Swaps in a nanobody against a Rho termination factor N-terminal domain-containing protein

The target is a Rho termination factor N-terminal domain-containing protein from Fusobacterium; the sequence shown may be one domain of it.

Target sequence: MIVKALEKIRHNEIVYEKNSIFEVDQHSGEVLIKKKAAEIVEENVDQEDELEKMTVAELKQKAEKLGIDLKATKKDDIIAEIKEVTNEL

Starting binder, a nanobody (VHH) of 119 residues: QVKLEESGGGLVQAGRSLRLSCAASEHLDGLRILGWFRQAPGKERESVAVINNRNGMISYADSVKGRFTISRDNAKKTLYLQMNSLKPEDTAVYYCAATDLGMPGKFSWGQGTQVTVSS

The two are predicted to dock like this:
């Protein structure tokens, strides 16, 4: 989850000033939003766009780093395999 | 994880400029958050400047806004921080950091580069 700080935030020993953009886990992000300390940045649409801009070689490197044993060879199918793992995390 | 290596730190007089570089082990396009952070002695690490790679949004800490500029060069796999009008309070170790699409919320950190601004 990518969020924008609405006030000064200390998270995981890092200080984020007001209006700073930073990434947190889903649970931490939801807590910050409920407190009105941060607001969500549009992340889910951008995640799909990021993968589609990558080459097949870059997608394979990303899958290897995630520990994904890719079965597909077509770009669209490789993206689908990566999304299935990252969306469930 | 991406490996990051900072360079360009040093001793400079107040009011002068310095440019930091951060070399990445992989293409920057696969990263979600790219940024510069700093830590002064006895203080917590703080965000300085961040690029959201998904939409191109850039954020700056209020203390550096108008003086510092973050940029990137995809061909060189390099993130930059141009620091103008430096002040003694900018003295810190500067770190490059990035998050990856596959590991949301997990930063990879560089080793840091010292910036010292004398009055």
């Amino acid at each position: 989850m990518i969020v924008k700080a609405l006030e000064k935030i200390r998270h995981n020993e890092i200080v984020y000033e007001k209006n700073s953009i930073f990434e947190v886990d889903q649970h931490s992000g939801e807590v910050l939003i409920k407190k009105k300390a941060a607001e969500i940045v549009e992340e889910n649409v951008d995640q799909e766009d990021e993968l589609e801009k990558m080459t097949v070689a870059e997608l394979k490197q990303k899958a290897e780093k995630l520990g994904i044993d890719l079965k597909a060879t077509k770009k669209d199918d490789i993206i689908a395999e990566i999304k299935e793992v990252t969306n469930e995390l | 994880q991406v490996k990051l290596e900072e360079s360009g730190g040093g001793l400079v007089q107040a009011g002068r400029s310095l440019r930091l570089s951060c070399a990445a082990s992989e293409h920057l396009d696969g990263l979600r958050i790219l940024g510069w952070f700093r830590q002064a002695p006895g203080k917590e690490r703080e965000s300085v400047a961040v690029i959201n790679n998904r939409n191109g949004m850039i954020s700056y800490a209020d203390s550096v806004k108008g003086r510092f500029t973050i940029s990137r060069d995809n061909a060189k796999k390099t993130l930059y921080l141009q620091m103008n009008s430096l002040k003694p309070e900018d003295t810190a170790v500067y770190y490059c950091a990035a998050t990856d699409l596959g590991m949301p919320g997990k930063f990879s950190w560089g080793q840091g580069t010292q910036v010292t601004v004398s009055s």

All structures and binding changes here are computed predictions, and none has been checked by measurement. Binder residues are numbered sequentially along the chain, not by an antibody scheme.

The site on the target joins a strand region (Ile14 to Glu23, with Ile2 and Lys4 nearby), an acidic stretch (Glu42, Asp46, Asp49, Glu50) and a helical face carrying Lys62 and Lys65. In the starting model, the binder's framework runs along target Val15, with binder Glu44 paired to target Arg10. In the binder's CDRs, Arg32 meets target Glu23, Arg54 meets Asp46, and Asp100 meets Lys62. Each mutant below is compared with the running best, which at first is the starting binder.

1. The Arg32Trp/Pro104Ile mutant ranks worse, and the running best stays. Arg32, in CDR1, holds a salt bridge with target Glu23; Pro104, in CDR3, only grazes the same residue. Trp would remove the positive charge, which may matter beside an acid. The mutant's placement is too uncertain to read new contacts, and the two swaps cannot be separated.

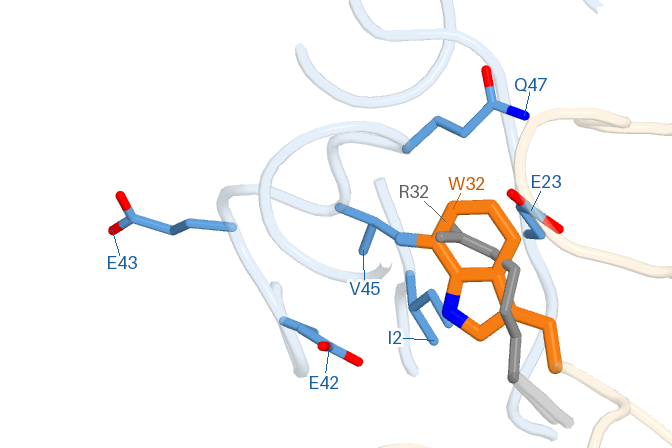
Close-up of Arg32Trp, with the old side chain gray, the new one orange, and target residues including Glu23, Glu42 and Val45 blue. In every panel, a dashed line is a polar contact in that particular model; a bond that most other predictions lack is treated as absent in the text.

2. The Asn52Ile mutant ranks level with the running best, which is kept. Asn52, in CDR2, has only slight contact with target Ile2, Ile21 and Val41. Ile52 rests firmly against Ile2 and Ile21, a sensible match of nonpolar groups. Elsewhere, Arg54, Thr99 and Leu101 each lose a contact with an acidic target residue, which may offset the gain.

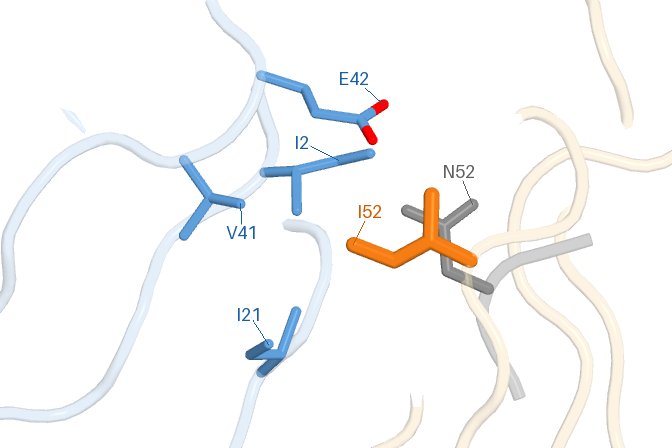
Close-up of Asn52Ile with target Ile2, Ile21, Val41 and Glu42.

3. For the Ile33Leu/Phe107Trp mutant, predicted binding is stronger, and both swaps carry forward. In CDR1, Ile33 touches target Ile2; Leu33 also reaches Phe22 and Glu23. In CDR3, Phe107 makes only slight contact with Tyr16 and Glu23, whereas Trp107 hydrogen-bonds to Tyr16. Wider nonpolar contact and the new hydrogen bond may both contribute, but the pair was tried only together.

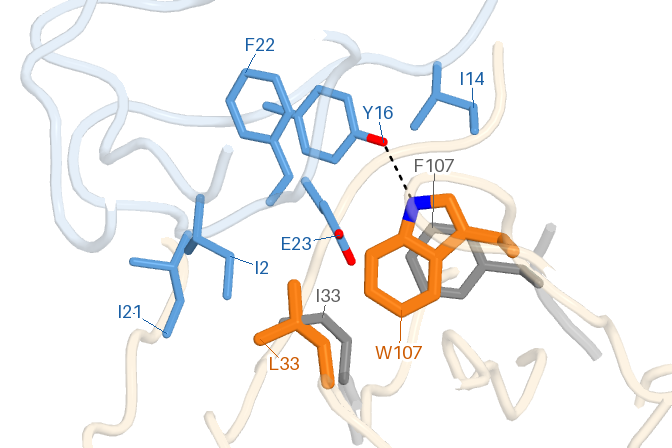
Close-up of Ile33Leu and Phe107Trp with target residues including Ile2, Tyr16, Phe22 and Glu23.

4. The Asp29Ser mutant is expected to bind about as well as the running best, so Asp29 stays. This CDR1 residue has no steady target contact before or after the swap, which fits the flat result. Binder Ser47 loses a hydrogen bond to the backbone of target Glu17, without visible cost.

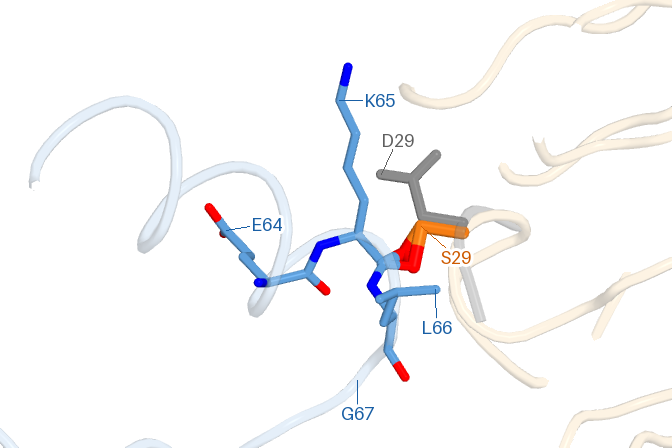
Close-up of Asp29Ser, the old binder laid onto the new pose, with target Glu64, Lys65, Leu66 and Gly67.

5. The Asp29Ser/Thr99Ile mutant makes no real difference to predicted binding, and neither swap is kept. Position 29 again lacks a steady contact. In CDR3, Thr99 and Ile99 both lie at the edge of target Glu23, so trading a polar side chain for a nonpolar one changes little there.

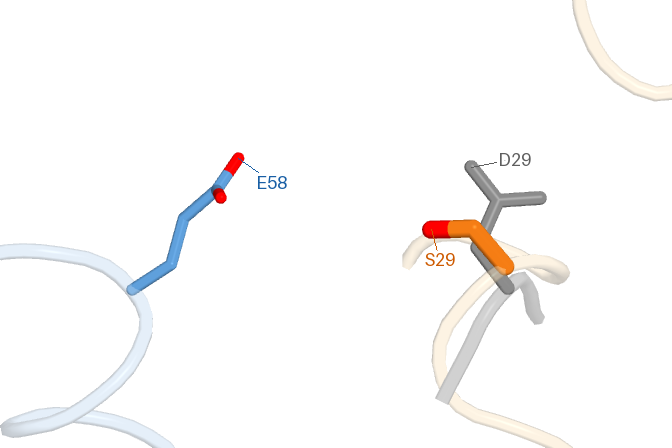
Close-up of Asp29Ser with target Glu58.

6. The Asn52Ile/Gly105Leu mutant ranks about even with the running best, which stands. Asn52 now hydrogen-bonds to target Glu42; Ile52 gives that up for Ile2 and Ile21. In CDR3, Gly105 loses its backbone hydrogen bond to Glu23, while Leu105 lies against Val24 and Asp25. The whole pose shifts, so gains and losses are hard to assign to either swap.

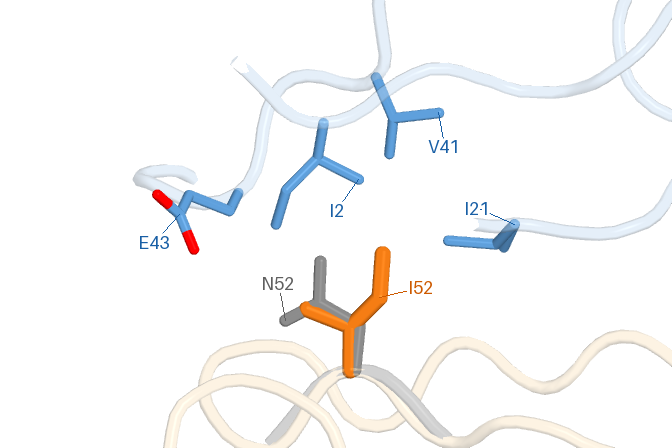
Close-up of Asn52Ile, the old binder laid onto the new pose, with target Ile2, Ile21, Val41 and Glu43.

7. The Thr99Leu/Gly102Asn mutant is expected to hurt, and the running best stays. Both positions are in CDR3. Leu99 presses against target Glu23, where Thr99 had only slight contact, while Leu33 loses its own contact with that residue. A nonpolar side chain gains little from an acid, which may be part of the cost. Residue 102 has no steady contact either way.

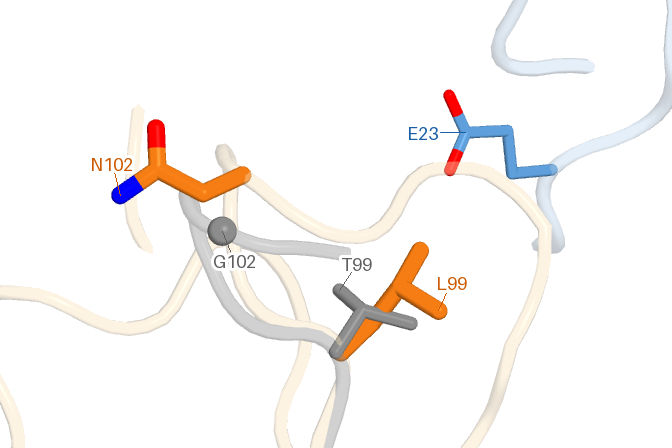
Close-up of Gly102Asn and Thr99Leu, the old binder laid onto the new pose, with target Glu23.

8. The Met57Glu/Thr99Ile/Gly105Tyr mutant ranks better, and all three swaps carry forward. In CDR2, Met57 touches target Ile21 and Val41; Glu57 keeps Ile21 and adds a salt bridge with Lys4, a plausible source of gain. Ile99 still only skims Glu23. In CDR3, Tyr105 covers Glu23, Val24 and Asp25 but loses Gly105's backbone hydrogen bond. Binder Glu26 also gains a salt bridge with Lys62. The credit cannot be divided among the three.

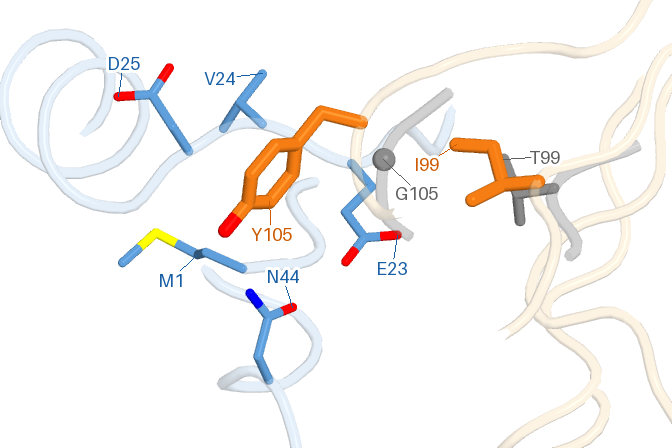
Close-up of Gly105Tyr and Thr99Ile with target Met1, Glu23, Val24, Asp25 and Asn44.

9. For the Arg54Asp/Gly102Lys mutant, predicted binding is weaker, and neither swap is kept. Arg54, in CDR2, bridges target Glu42 and Glu50. Asp54 loses both and is left with faint contact at Ile2 and Asn44; a negative charge is a poor fit for this acidic patch. In CDR3, Lys102 finds no steady contact. Binder Glu26 also loses its links to Lys62 and Lys65, and the share of each swap is unknown.

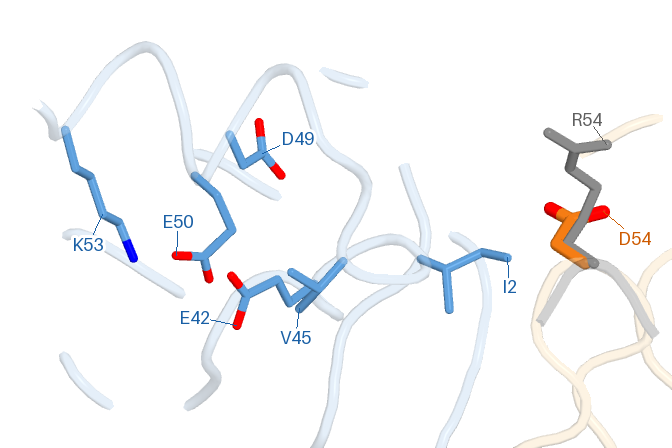
Close-up of Arg54Asp with target residues including Glu42, Val45, Asp49, Glu50 and Lys53.

10. The Leu101Val mutant is expected to be a stronger binder, and the swap carries forward. In CDR3, Leu101 rests on target Glu50, Leu51 and Lys62. Val101 gives up Lys62 but keeps the other two, and its backbone now hydrogen-bonds to Gln47. The smaller side chain may let the loop settle better, and since this swap is alone, the gain belongs to it.

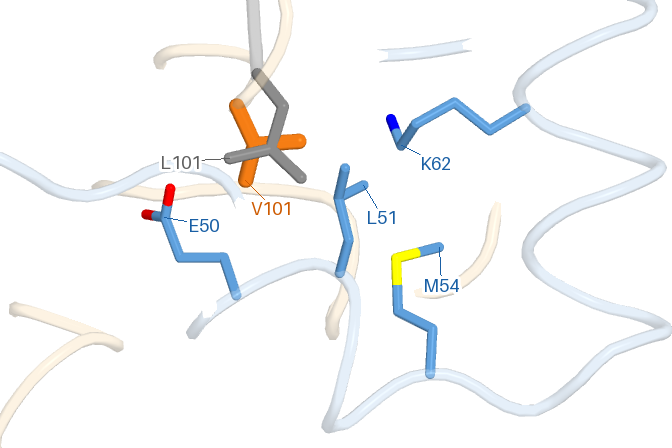
Close-up of Leu101Val with target Glu50, Leu51, Met54 and Lys62.

11. The Asp29Phe/Arg54Asp/Ser59Asp mutant ranks far worse, and the running best is kept. Arg54 now bridges target Glu42, Asp49 and Glu50, and Asp54 would set like charge against them. Ser59, in CDR2, touches Ile21, and Asp29 skims Lys53 and Met54. The mutant's pose is not reliable enough to show what replaces these contacts, and the three effects remain tangled.

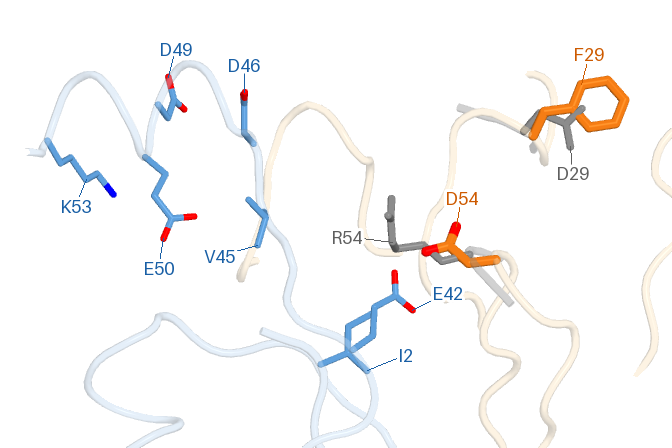
Close-up of Arg54Asp and Asp29Phe with target residues including Glu42, Asp46, Asp49 and Glu50.

12. The Arg54Tyr mutant is expected to hurt badly, and Arg54 stays. Tyr54 rests on target Glu43 and Gln47, but all three of Arg54's salt bridges are gone. An uncharged ring cannot replace a positive charge among these acids, the likely reason for the loss. Binder Ser25 also loses its hydrogen bonds to Gln61 and Lys65. Here the swap stands alone, so the result points directly at position 54.

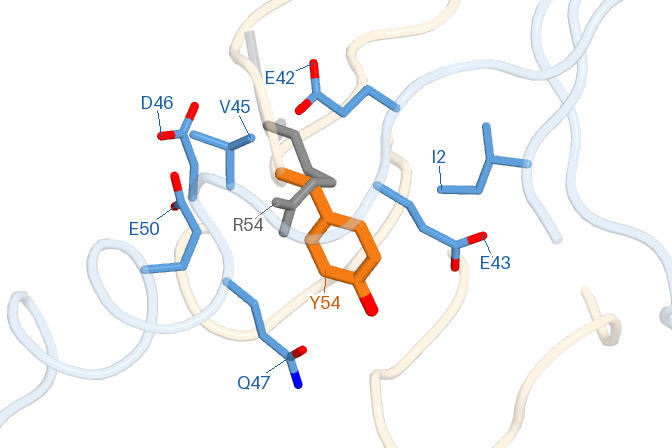
Close-up of Arg54Tyr with target residues including Glu42, Glu43, Gln47 and Glu50.

13. The Gly102Leu/Tyr105Gly mutant ranks better, and both swaps carry forward, returning position 105 to its original Gly. In CDR3, Gly102 barely reaches target Gln47 and Thr86, while Leu102 lies against Lys62, Leu66, Ile82 and Thr86. That added nonpolar contact probably helps. Gly105 gives up Tyr105's side-chain contacts but keeps the backbone hydrogen bond to Glu23. The two effects are not isolated.

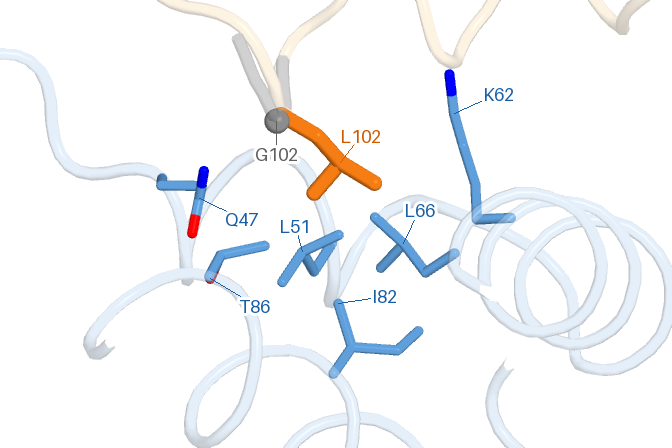
Close-up of Gly102Leu with target residues including Lys62, Leu66, Ile82 and Thr86.

14. For the Asn52Ile/Asp100Ser/Val101Arg mutant, predicted binding is much weaker, and the running best stays. In CDR3, Asp100 holds a salt bridge with target Lys62 that uncharged Ser100 cannot make, a likely part of the loss. Arg101 touches Glu50, Lys53 and Met54, but its backbone loses the hydrogen bond to Gln47. Ile52 adds contact with Ile2. The three swaps cannot be told apart.

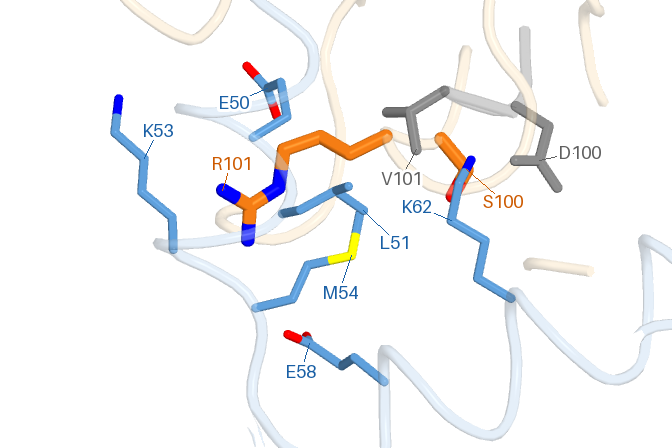
Close-up of Val101Arg and Asp100Ser with target residues including Glu50, Lys53, Met54 and Lys62.

15. The Arg32His/Asn52Ile mutant is expected to be a far weaker binder, and neither swap is kept. Arg32 now bridges target Glu23 and Glu50. His32 keeps only a hydrogen bond to Glu23 and contact with Ile2 and Val45, so weaker charge pairing is a reasonable suspect. Ile52 again gains Ile2, as it did in mutants that ranked level.

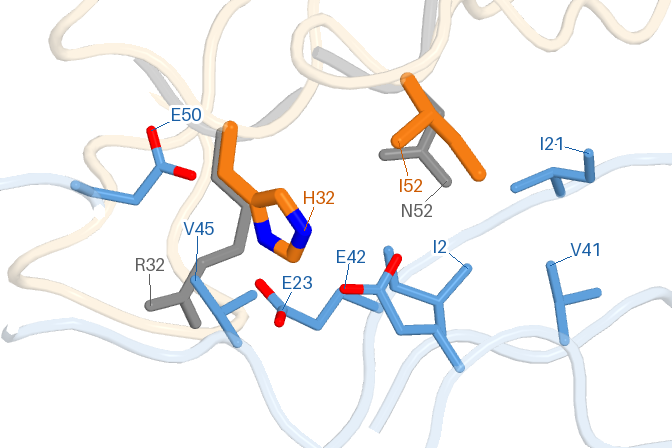
Close-up of Arg32His and Asn52Ile with target residues including Ile2, Ile21, Glu23 and Glu50.

16. The Asp29Ser/Asp100His mutant ranks far worse, and the running best stands. Asp29 sits near target Glu58, a like charge, and Ser29 relieves that. His100 loses the salt bridge with Lys62 and finds no steady contact. Since Asp29Ser was neutral in earlier backgrounds, the lost charge pair at position 100 is the likelier cause.

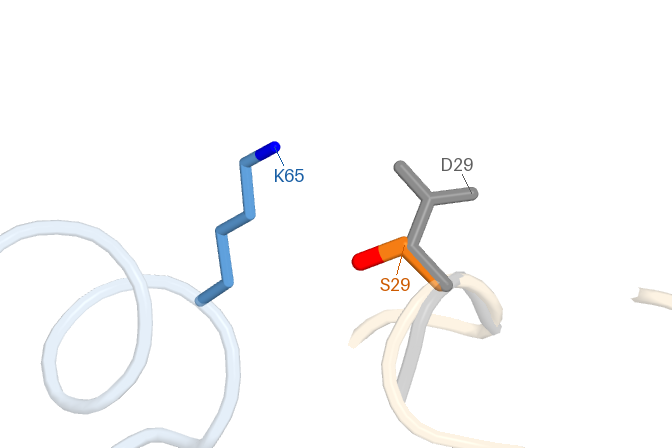
Close-up of Asp29Ser, the old binder laid onto the new pose, with target Lys65.

17. The Asn52Val/Asp100Gln mutant is expected to hurt severely, and neither swap is kept. Val52 touches target Ile21 just as Asn52 does. Gln100 is polar but uncharged, and the salt bridge with Lys62 disappears, the more probable source of the loss. Binder Ser25 also loses its hydrogen bonds to Gln61 and Lys65.

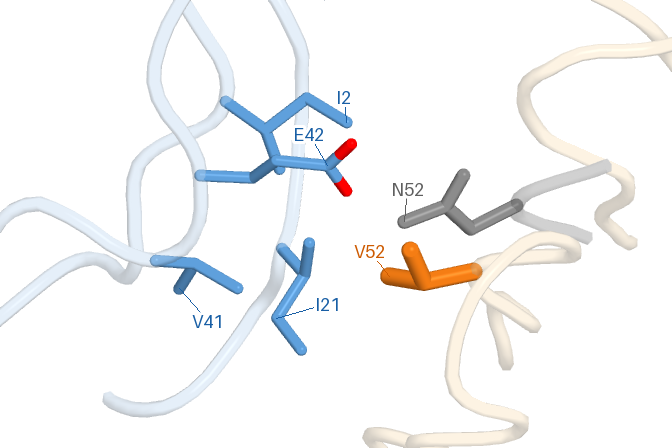
Close-up of Asn52Val with target Ile2, Ile21, Val41 and Glu42.

18. For the Gly30Arg/Arg54Lys mutant, predicted binding drops sharply, and the running best stays. In CDR1, Gly30 loses its backbone hydrogen bond to target Lys62, although Arg30 gains a salt bridge with Glu58. Lys54 keeps the positive charge but pairs only with Glu42, losing Asp49 and Glu50. That narrower pairing may contribute, though the swaps are not separated.

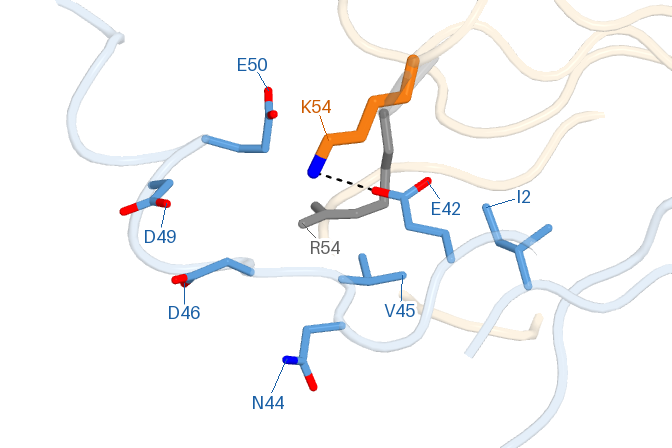
Close-up of Arg54Lys with target residues including Glu42, Val45, Asp49 and Glu50.

19. The Arg32Phe/Leu33Ile mutant ranks far worse, and neither swap is kept. Phe32 touches only target Val45, losing the salt bridges with Glu23 and Glu50, a plausible main cost. Ile33 trades contact with Phe22 for Ile2. How much each swap contributes is unclear.

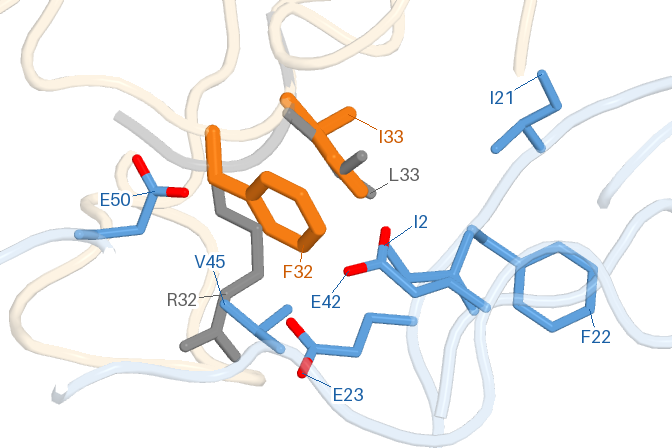
Close-up of Arg32Phe and Leu33Ile with target residues including Ile2, Phe22, Glu23 and Glu50.

The overall best is the running best set by mutant 13. It differs from the start by Ile33Leu, Met57Glu, Thr99Ile, Leu101Val, Gly102Leu and Phe107Trp, and is predicted to be a far stronger binder than the start.

Final binder sequence: QVKLEESGGGLVQAGRSLRLSCAASEHLDGLRLLGWFRQAPGKERESVAVINNRNGEISYADSVKGRFTISRDNAKKTLYLQMNSLKPEDTAVYYCAAIDVLMPGKWSWGQGTQVTVSS

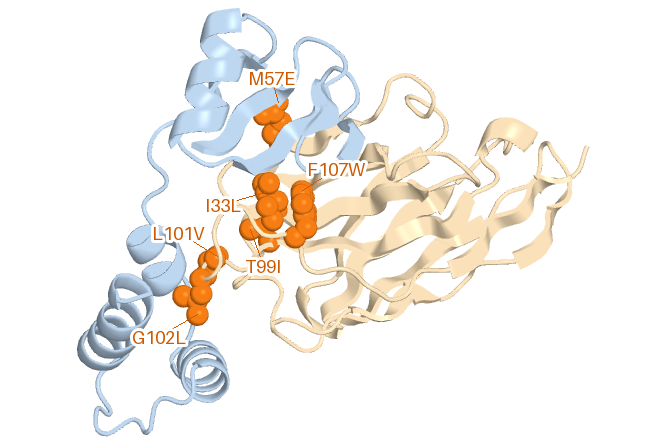
The whole final complex, target pale blue and binder pale orange, with the side chains that differ from the start as orange spheres.

What the predictions favor is a binder that matches this target's charges. Arg54 faces Glu42, Asp49 and Glu50; Asp and Tyr there rank worse or far worse, and Lys fares badly alongside Gly30Arg. Arg32 faces Glu23 and Glu50, and Trp, His and Phe all lose ground, though always with a second swap. Asp100 answers Lys62, and every mutant that replaces it with an uncharged polar residue or His ranks far worse, again in company.

Between the charges, modest nonpolar side chains do well. Val101 is favored on its own evidence. Leu102 suits the surface formed by Lys62, Leu66, Ile82 and Thr86, while Asn and Lys at 102 appear only in losing mutants. Leu33, Trp107 and Glu57, which pairs with Lys4, come from winning combinations, so their separate worth is open. Position 105 is unresolved, and extra nonpolar contact at 52 brings no gain by itself.

The framework contacts along Val15, and Glu44's pairing with Arg10, persist in the final model but were never tested by a swap. The things to avoid are negative or uncharged side chains facing the acidic patch, and the loss of the negative charge facing Lys62.